The target was the cyanophage baseplate Pam3 plug gp18 domain-containing protein from Acinetobacter.

Target sequence: MAIFELPLQTGSQEFYTTLNGKTYKLRLIWRDPIGWFLDIHDVADLPLANGIAVVTGVNLIKQYQHLIKGELWVYTDGLENPDYKSVGSTLKLYWVDP

Starting minibinder sequence: SDRETQDEVEAALEKATAKQMKIKSRKMMRLFERLAKKKDKKGLKRHLKFLKKLEKKFGKEVEETGTDDAKFALFIVELVMSKTEEALAAQ

Modelled complex:
């Protein structure tokens, strides 16, 4: 099994990452006061998944397996629903290869 | 003692349901961090052996139920296993 951490900065952010040999653009957005949300686009900026709630305990891309091969999981120290300060600190985002 | 602390944490984790792992995973990760910081090679080997037991338990539960709780429990056990293996290889 290959598990990779996706490093996060503080605050809302956007970055490219290569996962299972394919490059995606990930966008992490704080929607006050609701929570953190994730968008995933391809390199041509075509949306593959929008508005994914960033929460622990579930594979974030469970319903997108026909488009994105792999899994995304959240680990956070203490909170099931991440708060604004957790990104770049206690919230870790992990990719699991298929 | 450090050995007694490890035994207590692992005993509690052995009894945990998949649903309880959302909370109890912090204790599992913190135990790993303490062992790695102290470079406790014997403790890390014991922890890895214990984690393999949990992996079998939750792996079977994933196959039988397919629940999100079981899948998360399996993921977090495998994550800490990976970190424990890395720490052992670095010693």
């Amino acid at each position: 099994m290959a598990i990779f951490e996706l490093p996060l900065q503080t605050g809302s952010q956007e970055f490219y990452t290569t996962l299972n040999g394919k490059t995606y653009k990930l966008r992490l957005i704080w929607r006050d006061p609701i929570g953190w949300f994730l968008d995933i686009h391809d390199v041509a900026d075509l949306p593959l998944a929008n508005g994914i709630a960033v929460v622990t305990g579930v594979n974030l891309i469970k319903q997108y397996q026909h488009l994105i091969k792999g899994e995304l999981w959240v680990y956070t120290d203490g909170l099931e629903n991440p708060d604004y300060k957790s990104v770049g600190s206690t919230l870790k985002l992990y990719w699991v290869d298929p | 003692s450090d050995r007694e602390t490890q035994d207590e944490v692992e005993a509690a984790l052995e009894k945990a349901t998949a649903k309880q792992m959302k909370i109890k995973s912090r204790k599992m990760m913190r135990l790993f961090e303490r062992l790695a910081k102290k470079k406790d090679k014997k403790g890390l080997k014991r922890h890895l052996k214990f984690l393999k037991k949990l992996e079998k338990k939750f792996g079977k539960e994933v196959e039988e139920t397919g629940t999100d709780d079981a899948k998360f429990a399996l993921f977090i056990v495998e994550l800490v296993m990976s970190k424990t293996e890395e720490a052992l290889a670095a010693q």

All structures and changes in binding described here were computed, and none was checked by experiment.

## Round 1: I76→Q

Replacing I76 in the binder's helix 4 with glutamine gave a better predicted binder, which became the running best. The isoleucine had rested against Y75, on a strand of the target, whereas the glutamine had no lasting partner. Elsewhere, binder L79 reached target Y75 and binder I23 met target L79, while binder F75 left target I3. Removing a branched side chain may have let the helix settle differently against the strand.

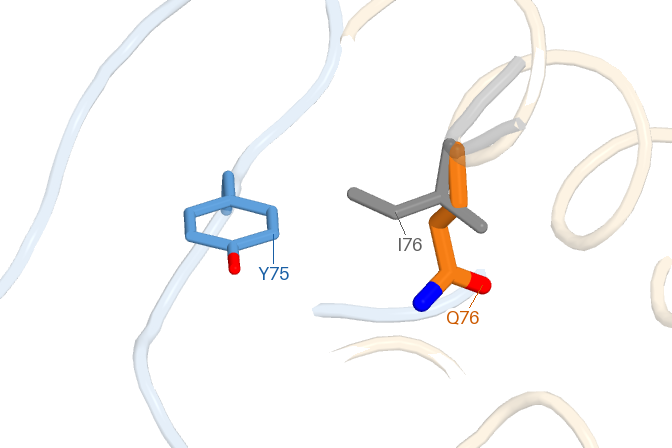
I76→Q beside target Y75, with the old side chain in gray, the new one in orange and the target in blue. The close-ups each come from a single predicted structure, whose polar contacts are dashed; the description keeps to bonds found in a majority of the models.

## Round 2: F75→R and E78→L

The helix 4 replacements F75→R and E78→L made a far poorer predicted binder and were dropped. Binder F75 had lain against target W73, Y94 and V96, and binder E78 against target M1. The variant could not be placed reliably on the target. Putting a charge against that aromatic and aliphatic patch was a likely cost, although the effects of the replacements were not separated.

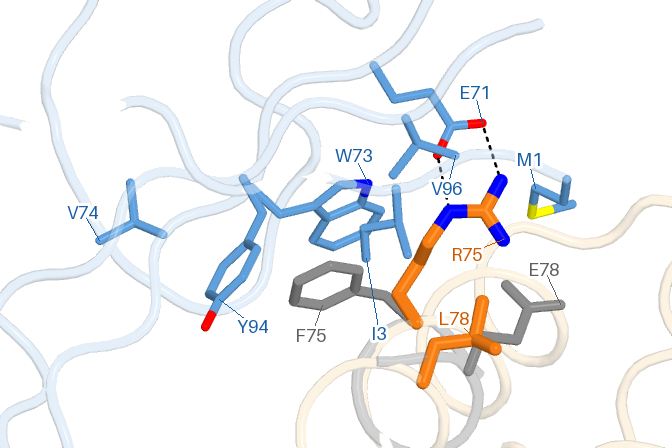
F75→R and E78→L, with target residues including M1, W73, Y94 and V96.

## Round 3: K71→E and E78→K

With the charge reversals K71→E and E78→K in helix 4, the design was a better predicted binder, and both entered the running best. Binder E71 stayed against target W73 and added a salt bridge to target K62, a loop residue that the old lysine may have repelled. Binder K78 touched target M1 as the glutamate had.

A backbone hydrogen bond also appeared from binder G66 to target K62, while binder I23 and M29 lost touch with target L79 and Y75, respectively. The new charge pair offered a plausible explanation, but neither reversal was tested alone.

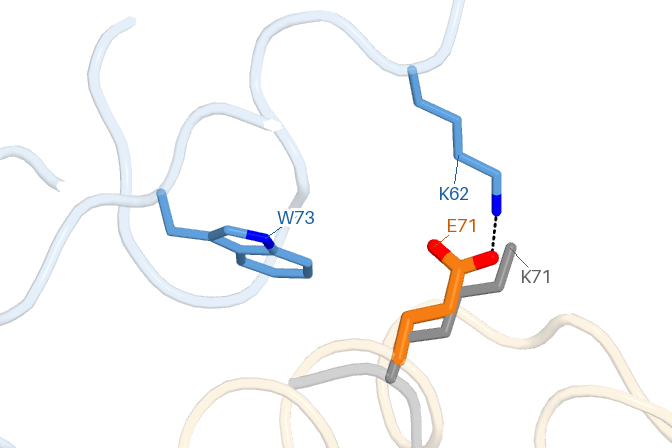
K71→E with target K62 and W73.

## Round 4: K78→G and L79→Q

A far poorer predicted binder resulted from K78→G and L79→Q, both in helix 4, and the running best stood. Binder K78 had contacted target M1, and binder L79 had sat against target Y75 and Y94. No dependable arrangement of the new complex emerged. Glycine could have loosened the helix, and glutamine could have been too polar to cover the tyrosine rings.

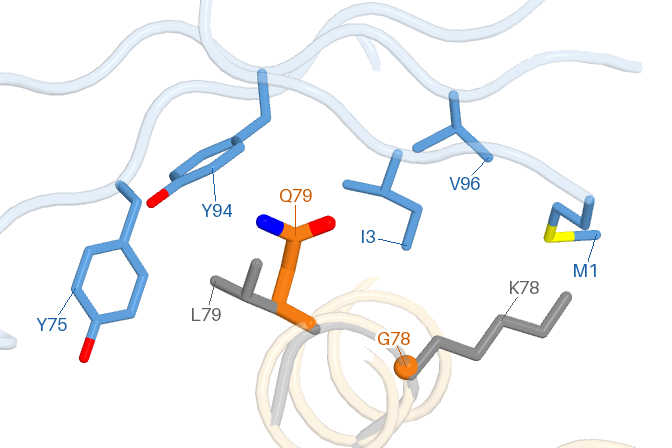
K78→G and L79→Q overlaid on the earlier design's pose, with target M1, I3, Y75, Y94 and V96.

## Round 5: R26→K

R26→K, in the binder's helix 2, left the design about as good a predicted binder as before and was not kept. Arginine and lysine alike only grazed target D77 and G78. So marginal a contact apparently had little need of the guanidinium group.

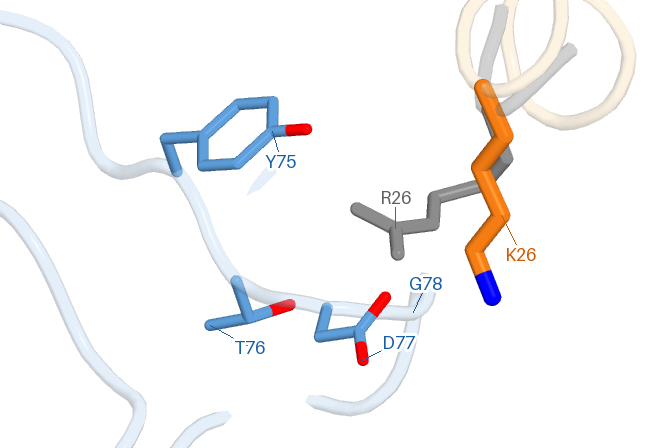
R26→K near target Y75, T76, D77 and G78.

## Round 6: D68→Y and L79→M

The variant carrying D68→Y and L79→M in helix 4 was a poorer predicted binder and was set aside. Binder Y68 still met target V58 but lacked the aspartate's salt bridge to target K62, which also lost its hydrogen bond with binder G66. Binder M79 retained target Y75 and Y94, and binder F75 regained target I3. The loss of polar partners for the target lysine seemed the clearest cost, though the more flexible methionine may have contributed.

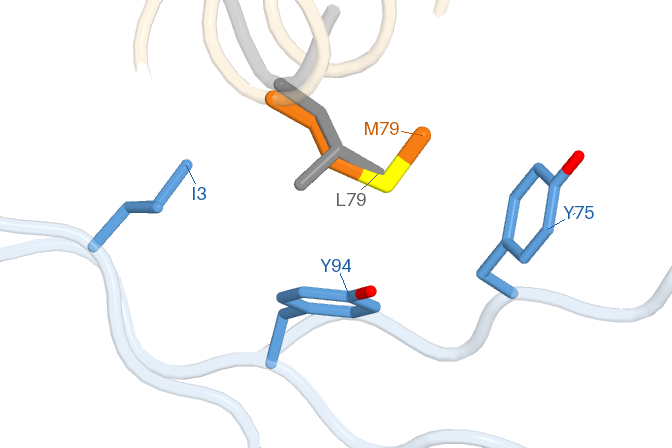
L79→M with target I3, Y75 and Y94.

## Round 7: R26→F and F75→N

Combining R26→F with F75→N produced a far poorer predicted binder, and neither was retained. The model gave no trustworthy placement from which to read new contacts. Binder R26 had only skimmed target D77 and G78, while binder F75 had covered target W73, Y94 and V96. Exchanging that ring for a small amide was therefore the more likely source of the loss.

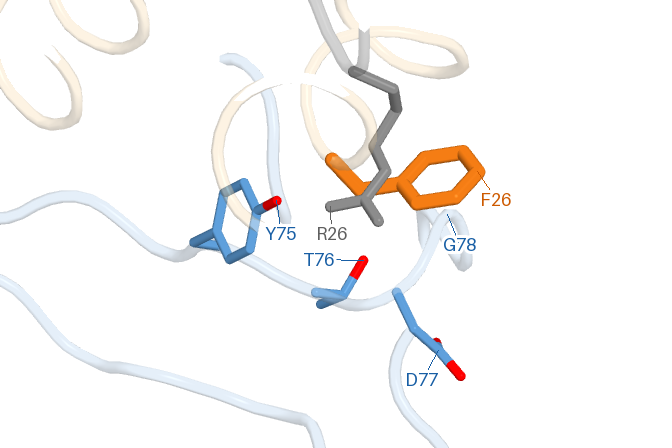
R26→F near target Y75, T76, D77 and G78.

## Round 8: R26→Q

After R26→Q, the design was neither a clearly better nor a clearly poorer predicted binder, so arginine stayed. Glutamine made the same faint approach to target D77 and G78. Despite the nearby aspartate, a positive charge at this binder position appeared to be dispensable.

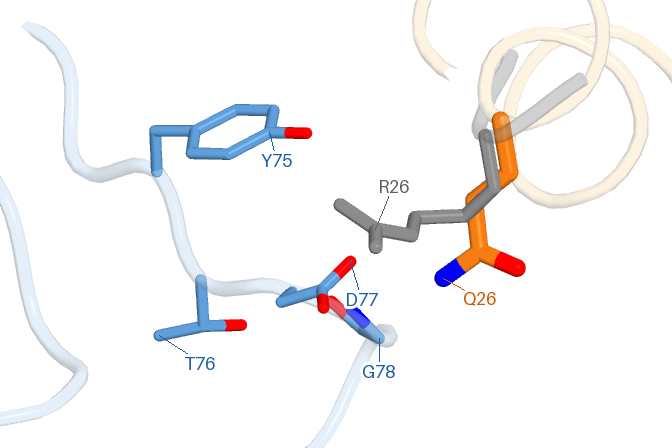
R26→Q near target Y75, T76, D77 and G78.

## Round 9: R26→L and L79→I

R26→L together with L79→I yielded a poorer predicted binder and left the running best unchanged. Binder L26 made firmer contact with target D77, and binder I79 added target I3 to the leucine's partners, Y75 and Y94. Binder F75 also picked up target I3 and Y75. These added contacts did not explain the decline. Isoleucine branches close to the backbone and may have suited the helix less well than leucine.

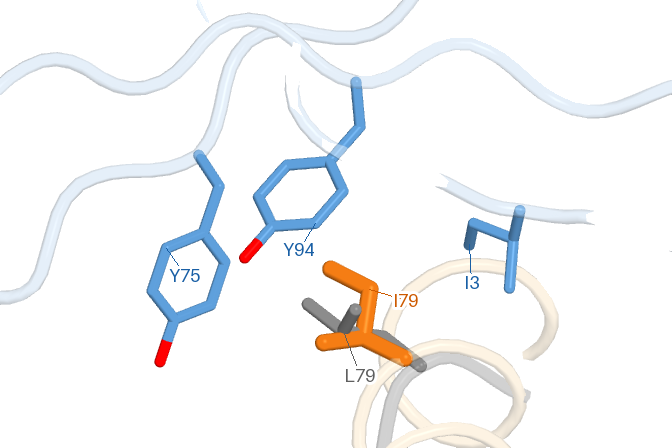
L79→I with target I3, Y75 and Y94.

## Round 10: E71→K and F75→L

The pair E71→K and F75→L made the design a far poorer predicted binder and was discarded. Binder K71 kept target W73 but gave up the salt bridge to target K62, and the hydrogen bond from binder G66 disappeared too. Binder L75 touched target I3 and W73 without reaching Y94 or V96.

Nearby, binder D68 shifted from target V58 to W73, and binder L74 and K78 met target M1 and I3, respectively. These contacts presumably could not offset a mismatched charge combined with a smaller hydrophobic side chain.

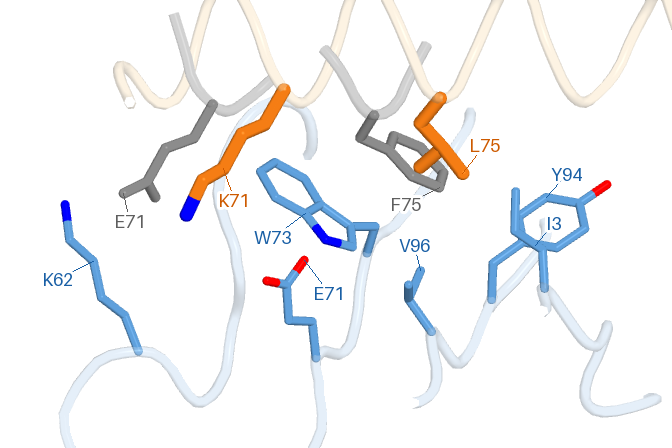
E71→K and F75→L, with target residues including K62, W73, Y94 and V96.

## Round 11: G66→E

The replacement G66→E, in a binder loop, gave a comparable predicted binder and was not adopted. The glycine's backbone hydrogen bond to target K62 gave way to a glancing contact. Either that bond contributed little, or attraction between glutamate and lysine made up for it.

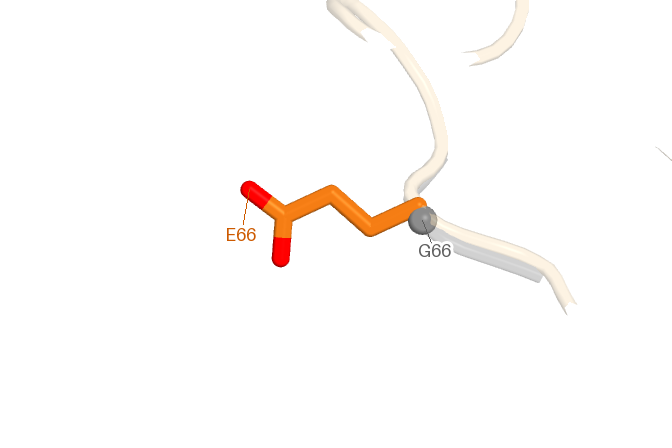
G66→E, with no target residue near enough to be shown.

## Round 12: K83→Q

An essentially equivalent predicted binder came from K83→Q in helix 4, and the running best kept its lysine. Both side chains merely brushed target Y94, which suggested a position on the rim of the interface where charge mattered little.

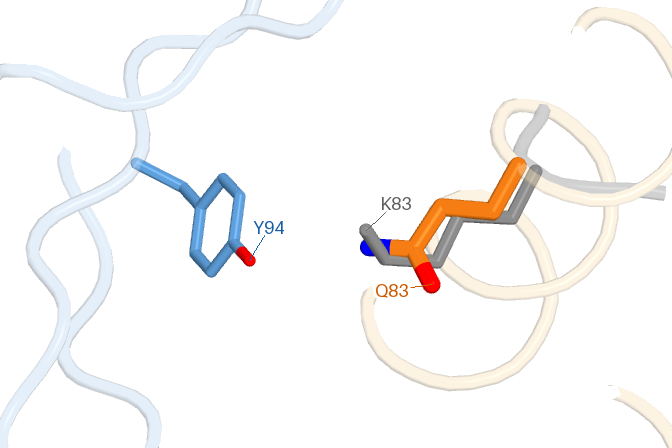
K83→Q beside target Y94.

## Round 13: E61→D and F72→N

E61→D in helix 3 and F72→N in helix 4 gave a better predicted binder, and this became the running best. Binder position 61 had no persistent contact with the target before or after. Binder N72 lay against target G57 and W73, just as the phenylalanine had. Around it, binder M29 and Q76 came against target Y75, and binder E71 nestled against its salt-bridge partner, target K62.

A smaller residue opposite the target's loop glycine may have allowed neighboring side chains to seat more closely. An indirect contribution from E61→D could not be excluded.

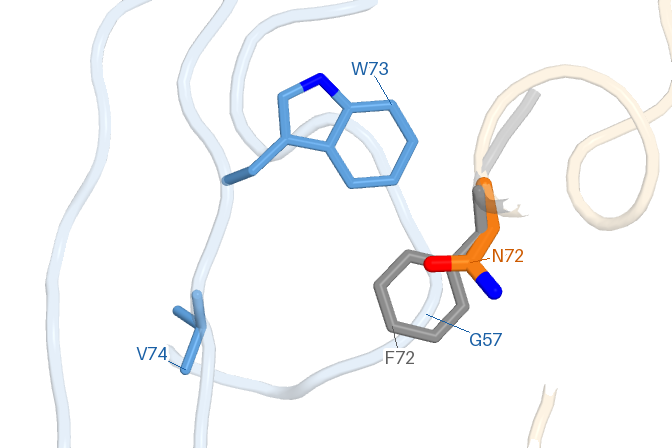
F72→N with target G57, W73 and V74.

## Round 14: M29→F and N72→L

With M29→F in helix 2 and N72→L in helix 4, the design was a poorer predicted binder, and both were dropped. Binder F29 still touched target Y75, and binder L72 still touched target G57 and W73. However, binder D68 parted from target V58, and binder Q76 from target Y75. Extra bulk at either replaced position may have held those neighbors away.

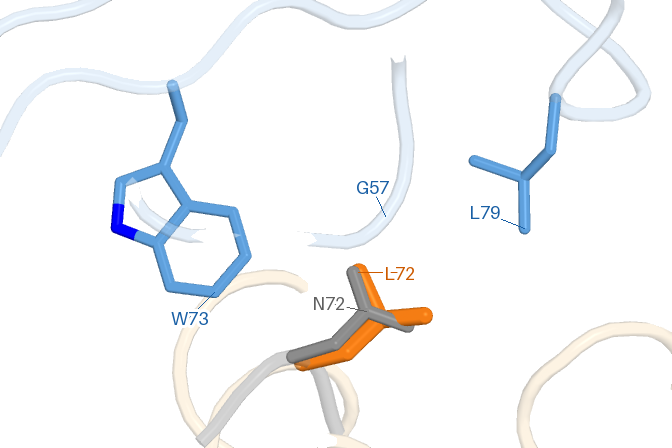
N72→L with target G57, W73 and L79.

## Round 15: R26→F and L79→V

Pairing R26→F with L79→V led to a poorer predicted binder, which was not carried forward. In the running best, binder R26 now leaned on target L79, whereas phenylalanine found no stable partner. Binder V79 kept target Y75 and Y94, and binder F75 gained target I3 and Y75, but binder E71 fitted less closely against target K62. The shorter valine may have shifted the helix, though the lost arginine contact could also have mattered.

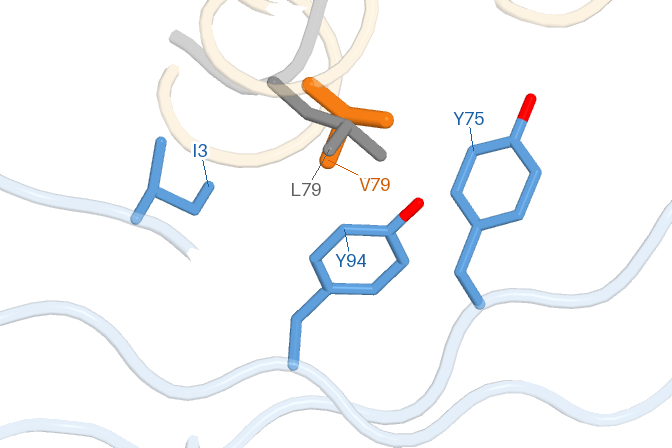
L79→V with target I3, Y75 and Y94.

## Round 16: D68→W and F75→L

D68→W and F75→L together made a far poorer predicted binder, so the running best remained. The variant's position on the target was too uncertain to assign contacts. Tryptophan could not supply the charge that binder D68 had offered target K62, and leucine lacked the broad ring that had covered target W73, Y94 and V96. As in round 10, a charge pair and a hydrophobic contact were probably compromised at once.

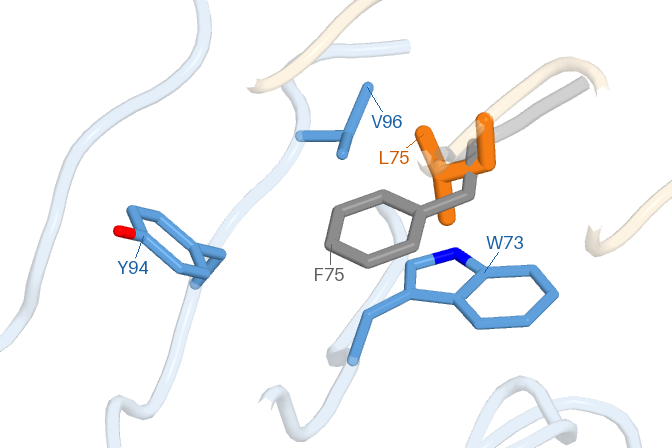
F75→L with target W73, Y94 and V96.

## Round 17: F75→Y and Q76→F

The adjacent replacements F75→Y and Q76→F gave a far poorer predicted binder and were not kept. Binder F75 had occupied the patch of target W73, Y94 and V96, with binder Q76 against target Y75, but no convincing complex was modelled for the variant. The added hydroxyl may have been hard to bury, and a new ring next door may have crowded the target's tyrosine.

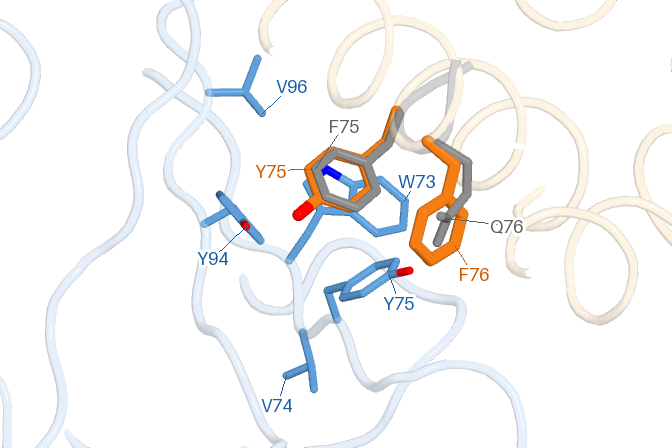
F75→Y and Q76→F overlaid on the earlier design's pose, with target W73, V74, Y75, Y94 and V96.

## Round 18: R26→V and F75→Y

A far poorer predicted binder followed from R26→V with F75→Y, and neither was adopted. Binder V26 lost the arginine's contact with target L79. Binder Y75 held only target W73, leaving Y94 and V96, and binder Q76 separated from target Y75. This fitted the idea that the patch tolerated a hydroxyl badly, although tyrosine was never tested alone.

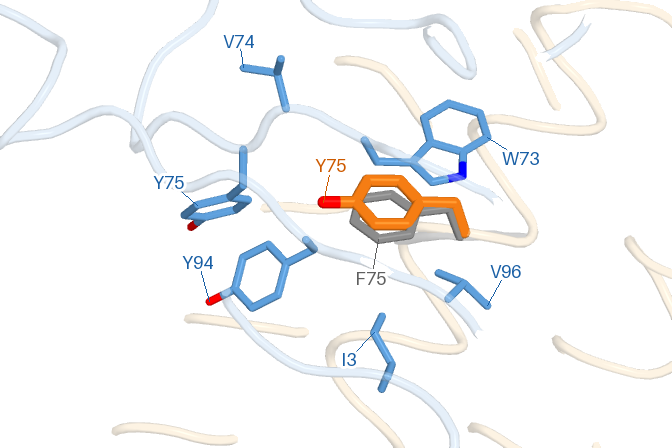
F75→Y with target I3, W73, V74, Y75, Y94 and V96.

## Round 19: E71→Y

On its own, E71→Y made a poorer predicted binder, and glutamate was retained. Binder Y71 preserved the contact with target W73, but the salt bridge and close fit with target K62 were gone, as was the hydrogen bond from binder G66. An aromatic neighbor for the tryptophan was apparently worth less than an acidic partner for the lysine.

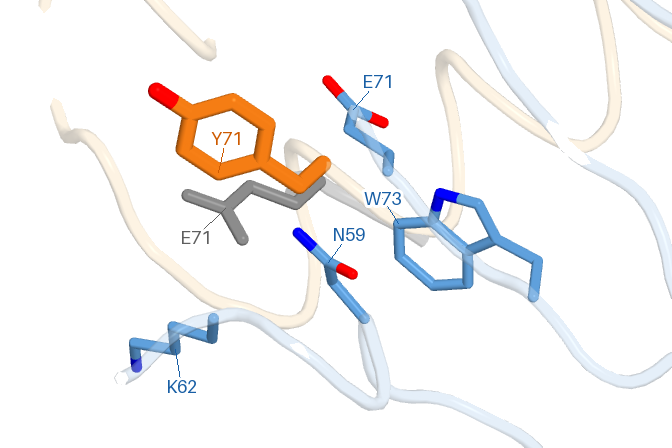
Binder E71→Y, with target residues including N59, K62 and W73.

## What the predictions favored

The overall best was the design from round 13, a far better predicted binder than the start. It carried E61→D, K71→E, F72→N, I76→Q and E78→K, and its interface was modelled with confidence.

Final sequence: SDRETQDEVEAALEKATAKQMKIKSRKMMRLFERLAKKKDKKGLKRHLKFLKKLEKKFGKDVEETGTDDAENALFQVKLVMSKTEEALAAQ

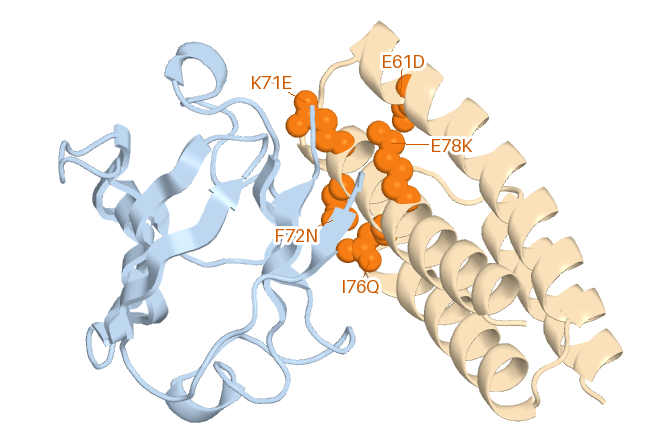
The whole final complex, with the target in pale blue, the binder in pale orange and the side chains that differ from the start as orange spheres.

The predictions favored a helix that laid hydrophobic side chains across the target's strands: phenylalanine at binder position 75 against target W73, Y94 and V96, and leucine at binder position 79 against target Y75 and Y94. Beside these, they favored acidic residues at binder positions 68 and 71, both paired with target K62. Polar amides at binder positions 72 and 76 did better than the original hydrophobic residues, although only the latter was tested alone. Helix 2 completed the interface, with binder M29 on target Y75 and binder R30, which was never varied, in a salt bridge with target D77. Binder positions 26, 66 and 83 tolerated the polar replacements tried singly.

The changes to avoid, on these predictions, were removal of either acid near target K62, added bulk at binder positions 29 and 72 together, and departures from binder F75 or L79. Every variant with arginine, asparagine, leucine or tyrosine at position 75 was a far poorer predicted binder, and every one with glutamine, methionine, isoleucine or valine at position 79 also lost ground, always alongside a second replacement. Matching shape and charge appeared to count for more than adding hydrophobic surface.